# Mutating a nanobody against a BrnT family toxin

The target, a BrnT family toxin: MSVQWRFSWDPRKNQINIVKHHVSFSKAAKIFDGPRLEKEDTRRDYGEKRMLALGRSEGRILRVVYTRRSSSIRIISARKANTHERAEYIRRIQSF

The starting nanobody, numbered sequentially: QVQLQESGGGLVQPGGSLRLSCAASGFTISNYIMGWFRQAPGKEREFVAASSFGGRKTNYADSVKGRFTISTDNAKNTVYLQMNSLNSGDTAVYYCAANNVINLDPRKPENYDYWGQGTQVTVSS

Predicted structure:
Amino acid sequence: MSVQWRFSWDPRKNQINIVKHHVSFSKAAKIFDGPRLEKEDTRRDYGEKRMLALGRSEGRILRVVYTRRSSSIRIISARKANTHERAEYIRRIQSF
Amino acid sequence: QVQLQESGGGLVQPGGSLRLSCAASGFTISNYIMGWFRQAPGKEREFVAASSFGGRKTNYADSVKGRFTISTDNAKNTVYLQMNSLNSGDTAVYYCAANNVINLDPRKPENYDYWGQGTQVTVSS
């Protein structure tokens, strides 16, 4: 049984993300049903707090950029985790 | 719909014991950090205990170490708080909470997304 979150995204960004990264935002949303590693995204001043999350979706570990809005999650971008990110996720889940 | 429902609170004498239960629905507790917090009148909500991923790792506030034990029954999707050697400082509303962001401090209430309604524990002579 999964946690029910409200999700939103820009449909144009979702399409670009599918072409560029082969990950849809609907699949990215599934990481919120399970264990995640998160940190604030401080790479730029976005004018809003953005979060970087590592989580599992359909057998793959994804990196998802999102912002929390009121009672919903807005997905901004998503991709497969790189080797370092995947190793960190696995290590933290095993030690958890 | 995620729900957490606490039960097992009540009136107990100093030195007594009580077991709180928190039944979860809408998610599987083994995928979450489950925490117990408490709040006495006029005070901030304070950390009591936390259990990660079905009990693999536990954390306790210093004030309850050795007296309280957090545990889980994954088949019943329920988390427990066994409270022994109770004293008047343990009087509070006890809340169950849940979070699945595993690298956040489990002692901080702001890191938990889901909360129960609370169950009252009163220790009086």

Every structure and binding outcome here comes from computation, not measurement.

## Y32I and N100I

Is complex formation favoured or disfavoured by Y32I with N100I?

Prediction: Strongly disfavoured, so the starting design remains the running best. Binder N100, in CDR3, hydrogen-bonds to target F32, G34 and R36, while binder Y32 only grazes target D33. The variant cannot be placed reliably, plausibly because isoleucine lacks the amide that suits this exposed backbone.

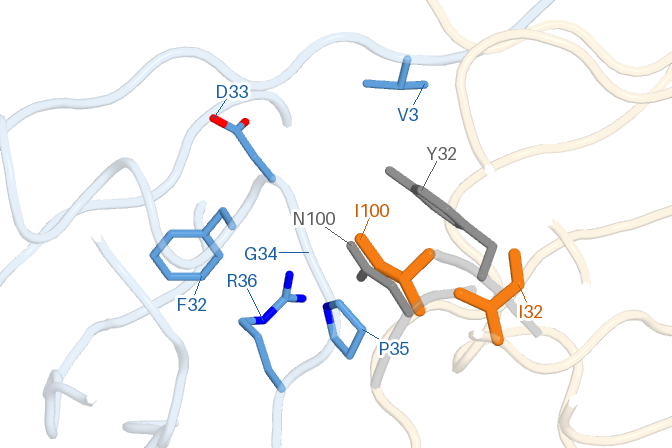
N100I and Y32I near target F32 to R36, with old side chains gray, new ones orange and target residues blue. Throughout, dashed lines are the polar contacts of just the one model drawn; a bond that most other predictions lack is treated as absent in the text.

## T28S and S52G

Which direction does binding move with T28S and S52G?

Prediction: Upward, and both mutations are kept. Binder position 28 makes no lasting contact either way. Binder positions 52 and 33 stop packing against target F96, while binder Q1 gains a hydrogen bond to target S2. These contacts do not clearly explain the gain, though glycine may let CDR2 relax.

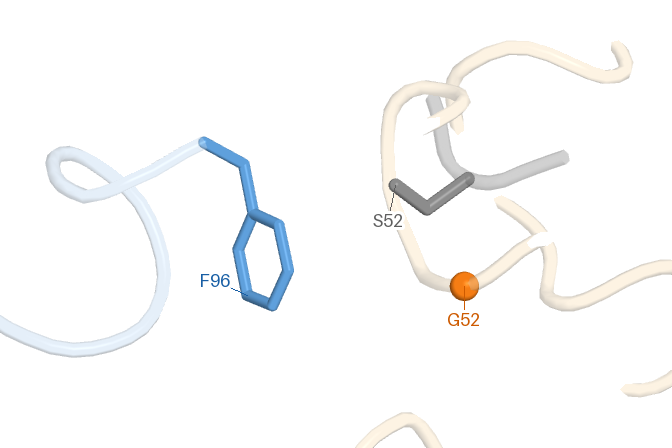
S52G beside target F96.

## N103Y and D113T

How should the N103Y, D113T variant rank against the running best?

Prediction: Far below it. Binder Y103 still rests on target L37 but loses asparagine's hydrogen bond to the target E38 backbone. Binder T113 still meets target W5 but, being uncharged, gives up the salt bridge to target R68. Added packing apparently cannot replace these polar links.

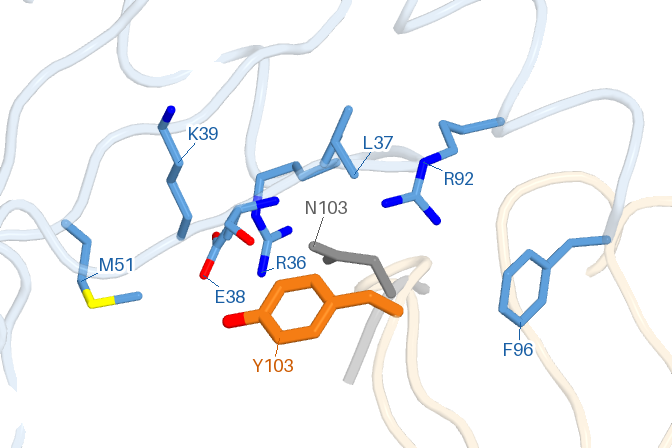
N103Y near target L37 and E38.

## G52S, G54L and R56I

Do G52S, G54L and R56I disrupt association with the target?

Prediction: Yes, severely. Binder R56 hydrogen-bonds to the backbone of target S95 and F96, whereas I56 merely leans on F96. Binder L54 also reaches that ring, and S52 stays clear. The target's C-terminal backbone seems to need a hydrogen-bond donor.

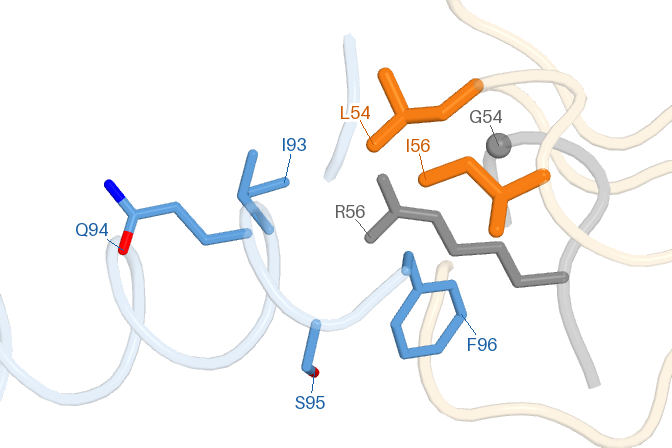
R56I and G54L near target I93 to F96.

## R56N and D113I

What's the verdict on R56N with D113I?

Prediction: Unfavourable, with much weaker binding. The shorter N56 of the binder no longer reaches target S95 or F96. Binder I113 loses the salt bridge to target R68 and only brushes target V3 and W5. Either loss could account for the drop.

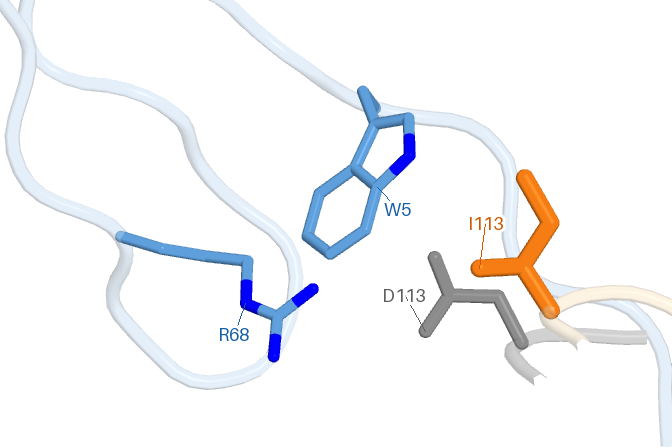
D113I beside target W5 and R68.

## F53G and K57R

Do F53G and K57R favour or disfavour complex formation?

Prediction: They favour it, and this variant becomes the running best. Binder position 53 trades packing on target P35, I93 and F96 for a main-chain hydrogen bond with F96. Binder R57, unlike the lysine, bonds to the target S95 backbone and lies against F96, while binder R56 gains a bond to the target Q94 backbone. Removing the ring may let CDR2 approach more closely, though neither mutation is tested alone.

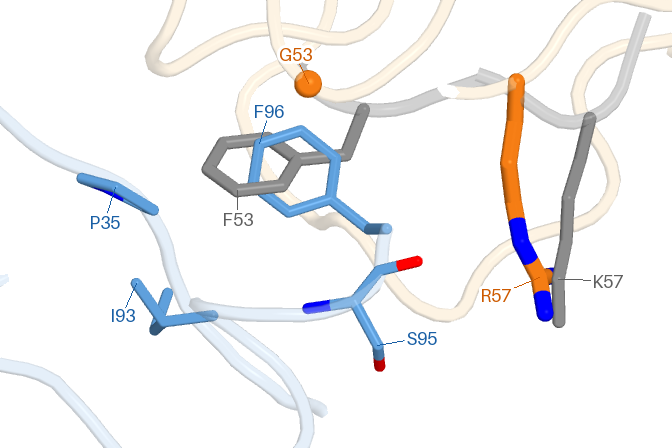
F53G and K57R near target P35, I93, S95 and F96.

## N31F, G52S and G53S

Which way does binding move with N31F, G52S and G53S?

Prediction: Downward. Binder F31 keeps contact with target P35 and adds I93, and binder S52 presses on target F96. However, binder positions 53 and 57 lose their bonds to the target backbone, suggesting that even small side chains can unsettle this turn.

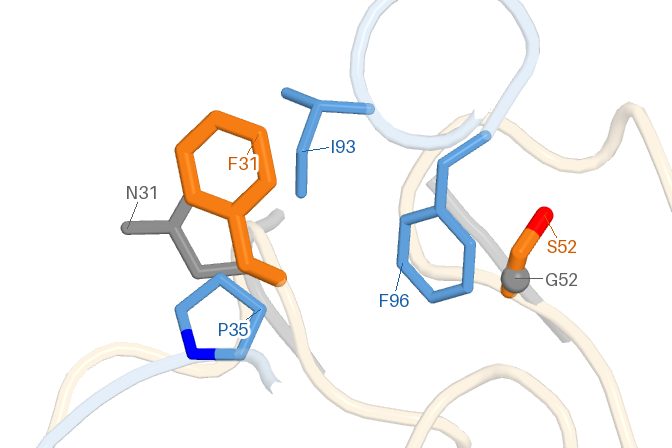
N31F and G52S near target P35, I93 and F96.

## G53M and N103R

Where does the G53M, N103R variant rank against the running best?

Prediction: Far below it. No dependable complex emerges, so the cause is uncertain. Binder G53 and N103 bond to the backbone of target F96 and E38 respectively, and longer side chains may spoil that close approach.

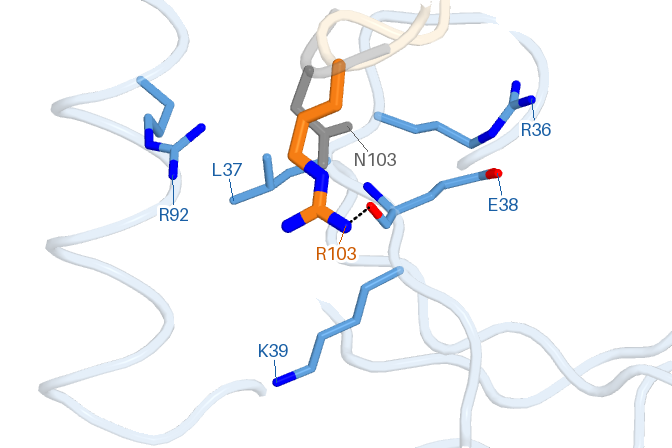
N103R near target R36 to K39 and R92.

## S30Y, N31V and I102V

Do S30Y, N31V and I102V disrupt association?

Prediction: Yes, greatly. Binder I102 nestles among target P35, L37, R92, I93 and F96. Valine, one carbon smaller, loses that packing and keeps only the main-chain bond to target R36; CDR2 loses hydrogen bonds too. Binder V31 still touches target P35 and binder Y30 sits clear, making position 102 the likeliest cause.

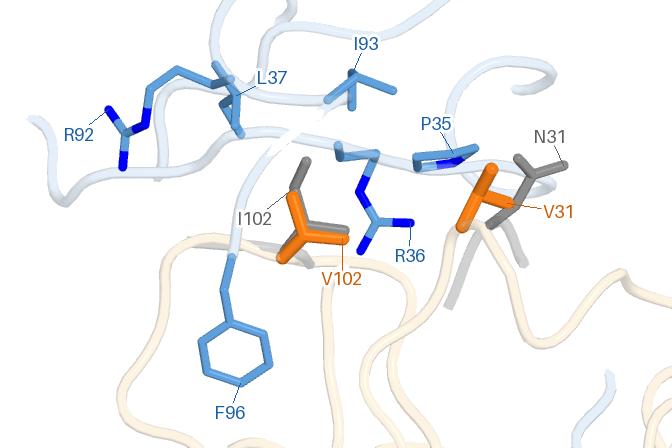
I102V and N31V near target P35, L37, I93 and F96.

## G53Y and V101N

What's the verdict on G53Y with V101N?

Prediction: Unfavourable, with far weaker binding. The variant has no trustworthy bound structure to inspect. Tyrosine may disturb binder G53's main-chain bond with target F96, while polar asparagine may poorly reproduce binder V101's packing against target E38.

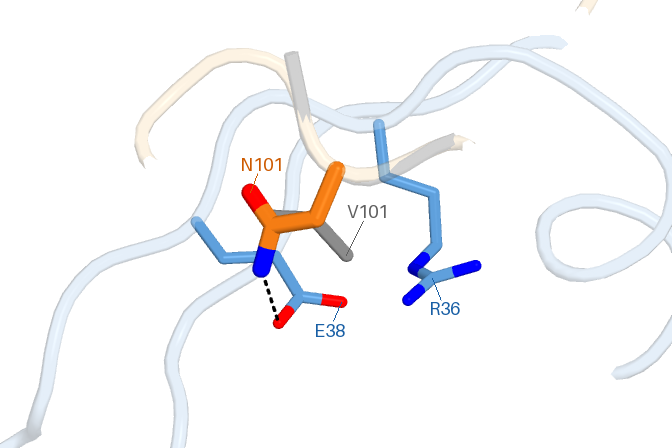
V101N beside target R36 and E38.

## G53L and N103I

Is complex formation favoured or disfavoured by G53L with N103I?

Prediction: Heavily disfavoured. The binder's placement becomes uncertain. Isoleucine's side chain cannot reproduce binder N103's hydrogen bond to the target E38 backbone, and leucine may hinder CDR2's approach to target F96.

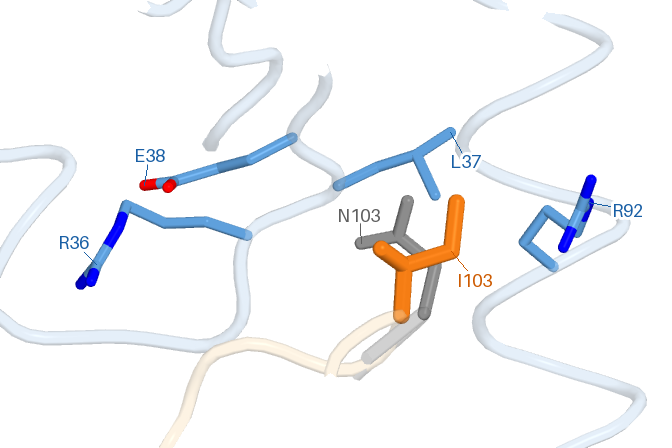
N103I near target L37, E38 and R92.

## R57Q and I102T

In which direction do R57Q and I102T move binding?

Prediction: Sharply downward. No convincing bound arrangement appears. Threonine puts a hydroxyl where binder I102 fills a largely hydrophobic patch, and glutamine may fall short of binder R57's reach to target S95 and F96.

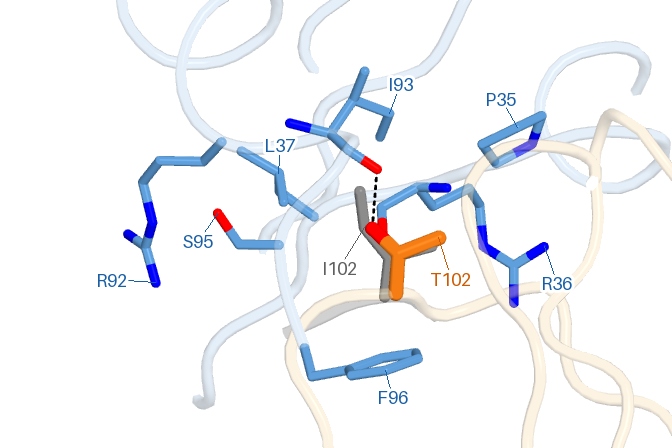
I102T among target P35, L37, I93 and F96.

## N100M and D113N

How does the N100M, D113N variant rank against the running best?

Prediction: Far lower. The complex cannot be modelled with confidence. Methionine lacks the amide suited to binder N100's bonds with the target F32 and G34 backbone, and asparagine removes the charge pairing binder D113 with target R68. Both changes may contribute.

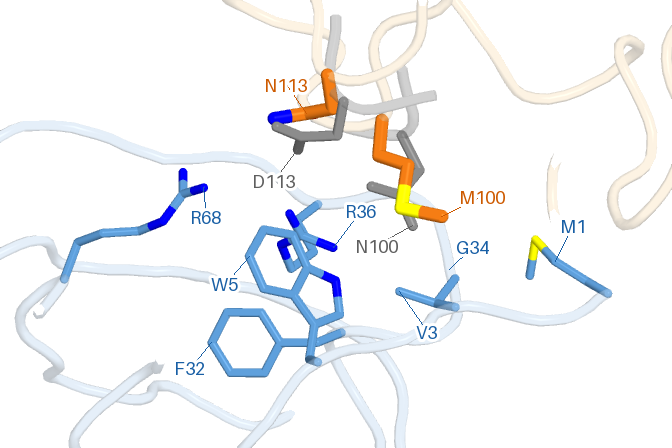
N100M and D113N near target W5, F32, G34 and R68.

## Y32I, I33Y and G52D

Is association disrupted by Y32I, I33Y and G52D?

Prediction: Yes, severely. Binder position 32 remains marginal, Y33 meets target F96 as isoleucine did, and D52 now presses on that ring. Binder G53 and R56 lose their bonds to the target backbone, perhaps because added bulk and charge displace CDR2.

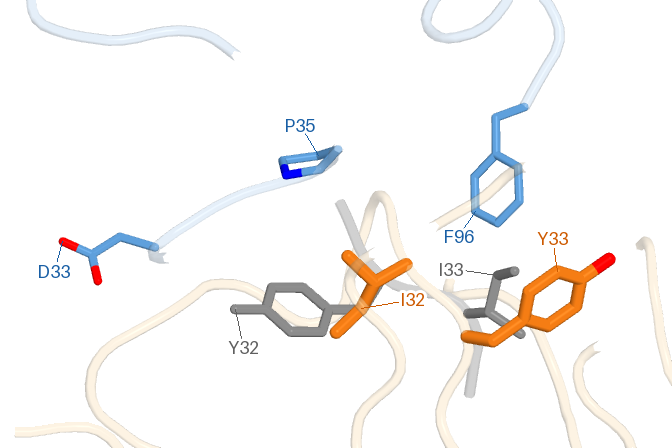
Y32I and I33Y near target D33, P35 and F96.

## I33F and I102L

What's the verdict on I33F with I102L?

Prediction: Unfavourable, with weaker binding. Binder F33 preserves contact with target F96. Binder L102 holds target P35, R36 and F96 but loses L37, R92 and I93, and CDR2 sheds hydrogen bonds. Leucine matches isoleucine in size, so the position of its branch may matter.

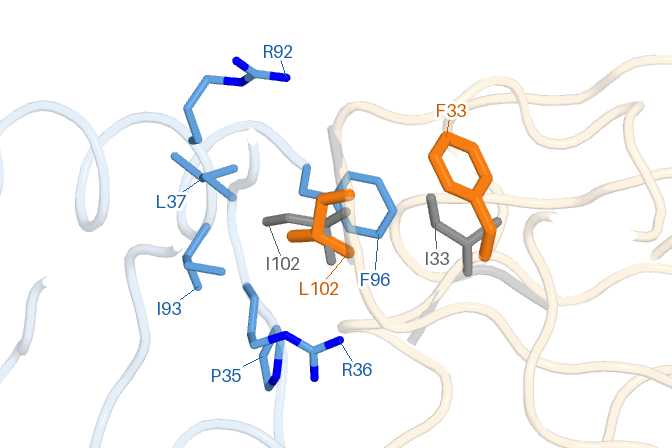
I102L and I33F near target P35, L37, I93 and F96.

## G53T and V101A

Do G53T and V101A favour or disfavour complex formation?

Prediction: They strongly disfavour it. Binder A101 still touches target E38, and binder T53 still bonds to the target F96 backbone. Yet binder I33 and R57 come away from that ring, and binder R56 releases target Q94. A shift around CDR2 may be responsible, though the smaller alanine could contribute.

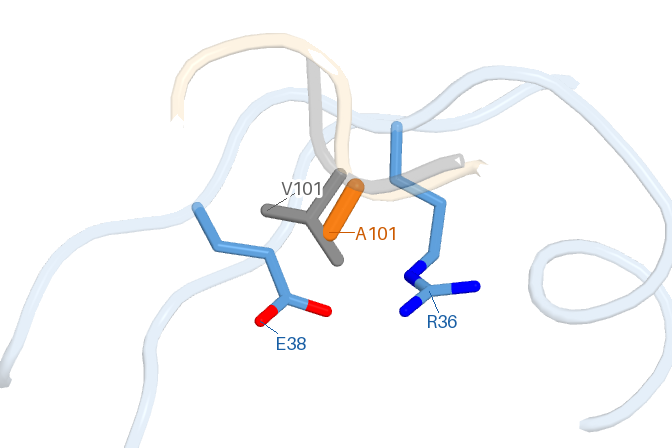
V101A beside target R36 and E38.

## N99T, R107Y and Y114I

Which direction does binding move with N99T, R107Y and Y114I?

Prediction: Upward, and all three mutations are kept. Binder positions 99 and 107 have no persistent target contact before or after. Binder position 114 exchanges packing on target V3 for a glancing touch on target Q4, which binder V2 now rests against. These small changes leave the gain unexplained.

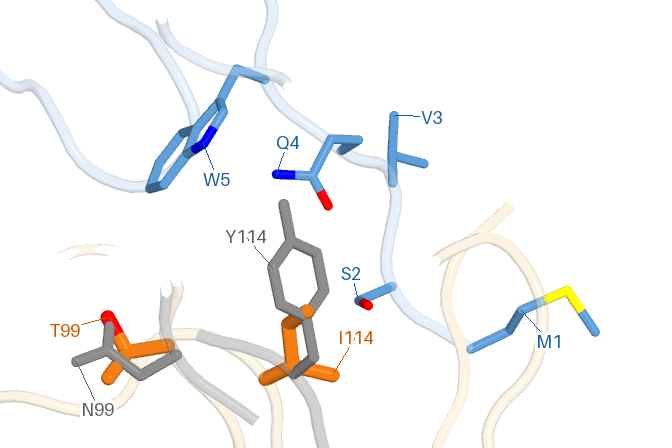
Y114I and N99T near target M1 to W5.

## What this target wants from a binder

The best design overall carries T28S, S52G, F53G, K57R, N99T, R107Y and Y114I. Its interface is confidently modelled, and it is predicted to bind far better than the starting nanobody.

Its sequence: QVQLQESGGGLVQPGGSLRLSCAASGFSISNYIMGWFRQAPGKEREFVAASGGGGRRTNYADSVKGRFTISTDNAKNTVYLQMNSLNSGDTAVYYCAATNVINLDPYKPENYDIWGQGTQVTVSS

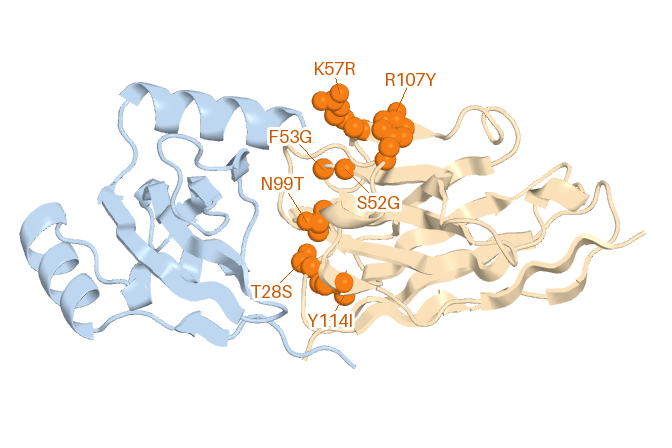
The final complex, with the target pale blue, the binder pale orange and side chains that differ from the start as orange spheres.

The predictions favour a CDR3 that follows the target backbone from F32 to E38. Binder N100 and N103 supply compact hydrogen-bonding amides, with V101 between them resting on target E38. Binder position 102 does best as isoleucine, against target P35, L37, I93 and F96, and an acidic binder D113 pairs with target R68.

At the target's C-terminus, they favour glycines at binder positions 52 and 53, arginines at 56 and 57 to reach the backbone, and I33 beside target F96.

They argue against trading these polar links for hydrophobic packing, restoring side chains to the CDR2 glycines, or shrinking or reshaping binder I102. Because every variant combines mutations, each preference for a single position remains an inference.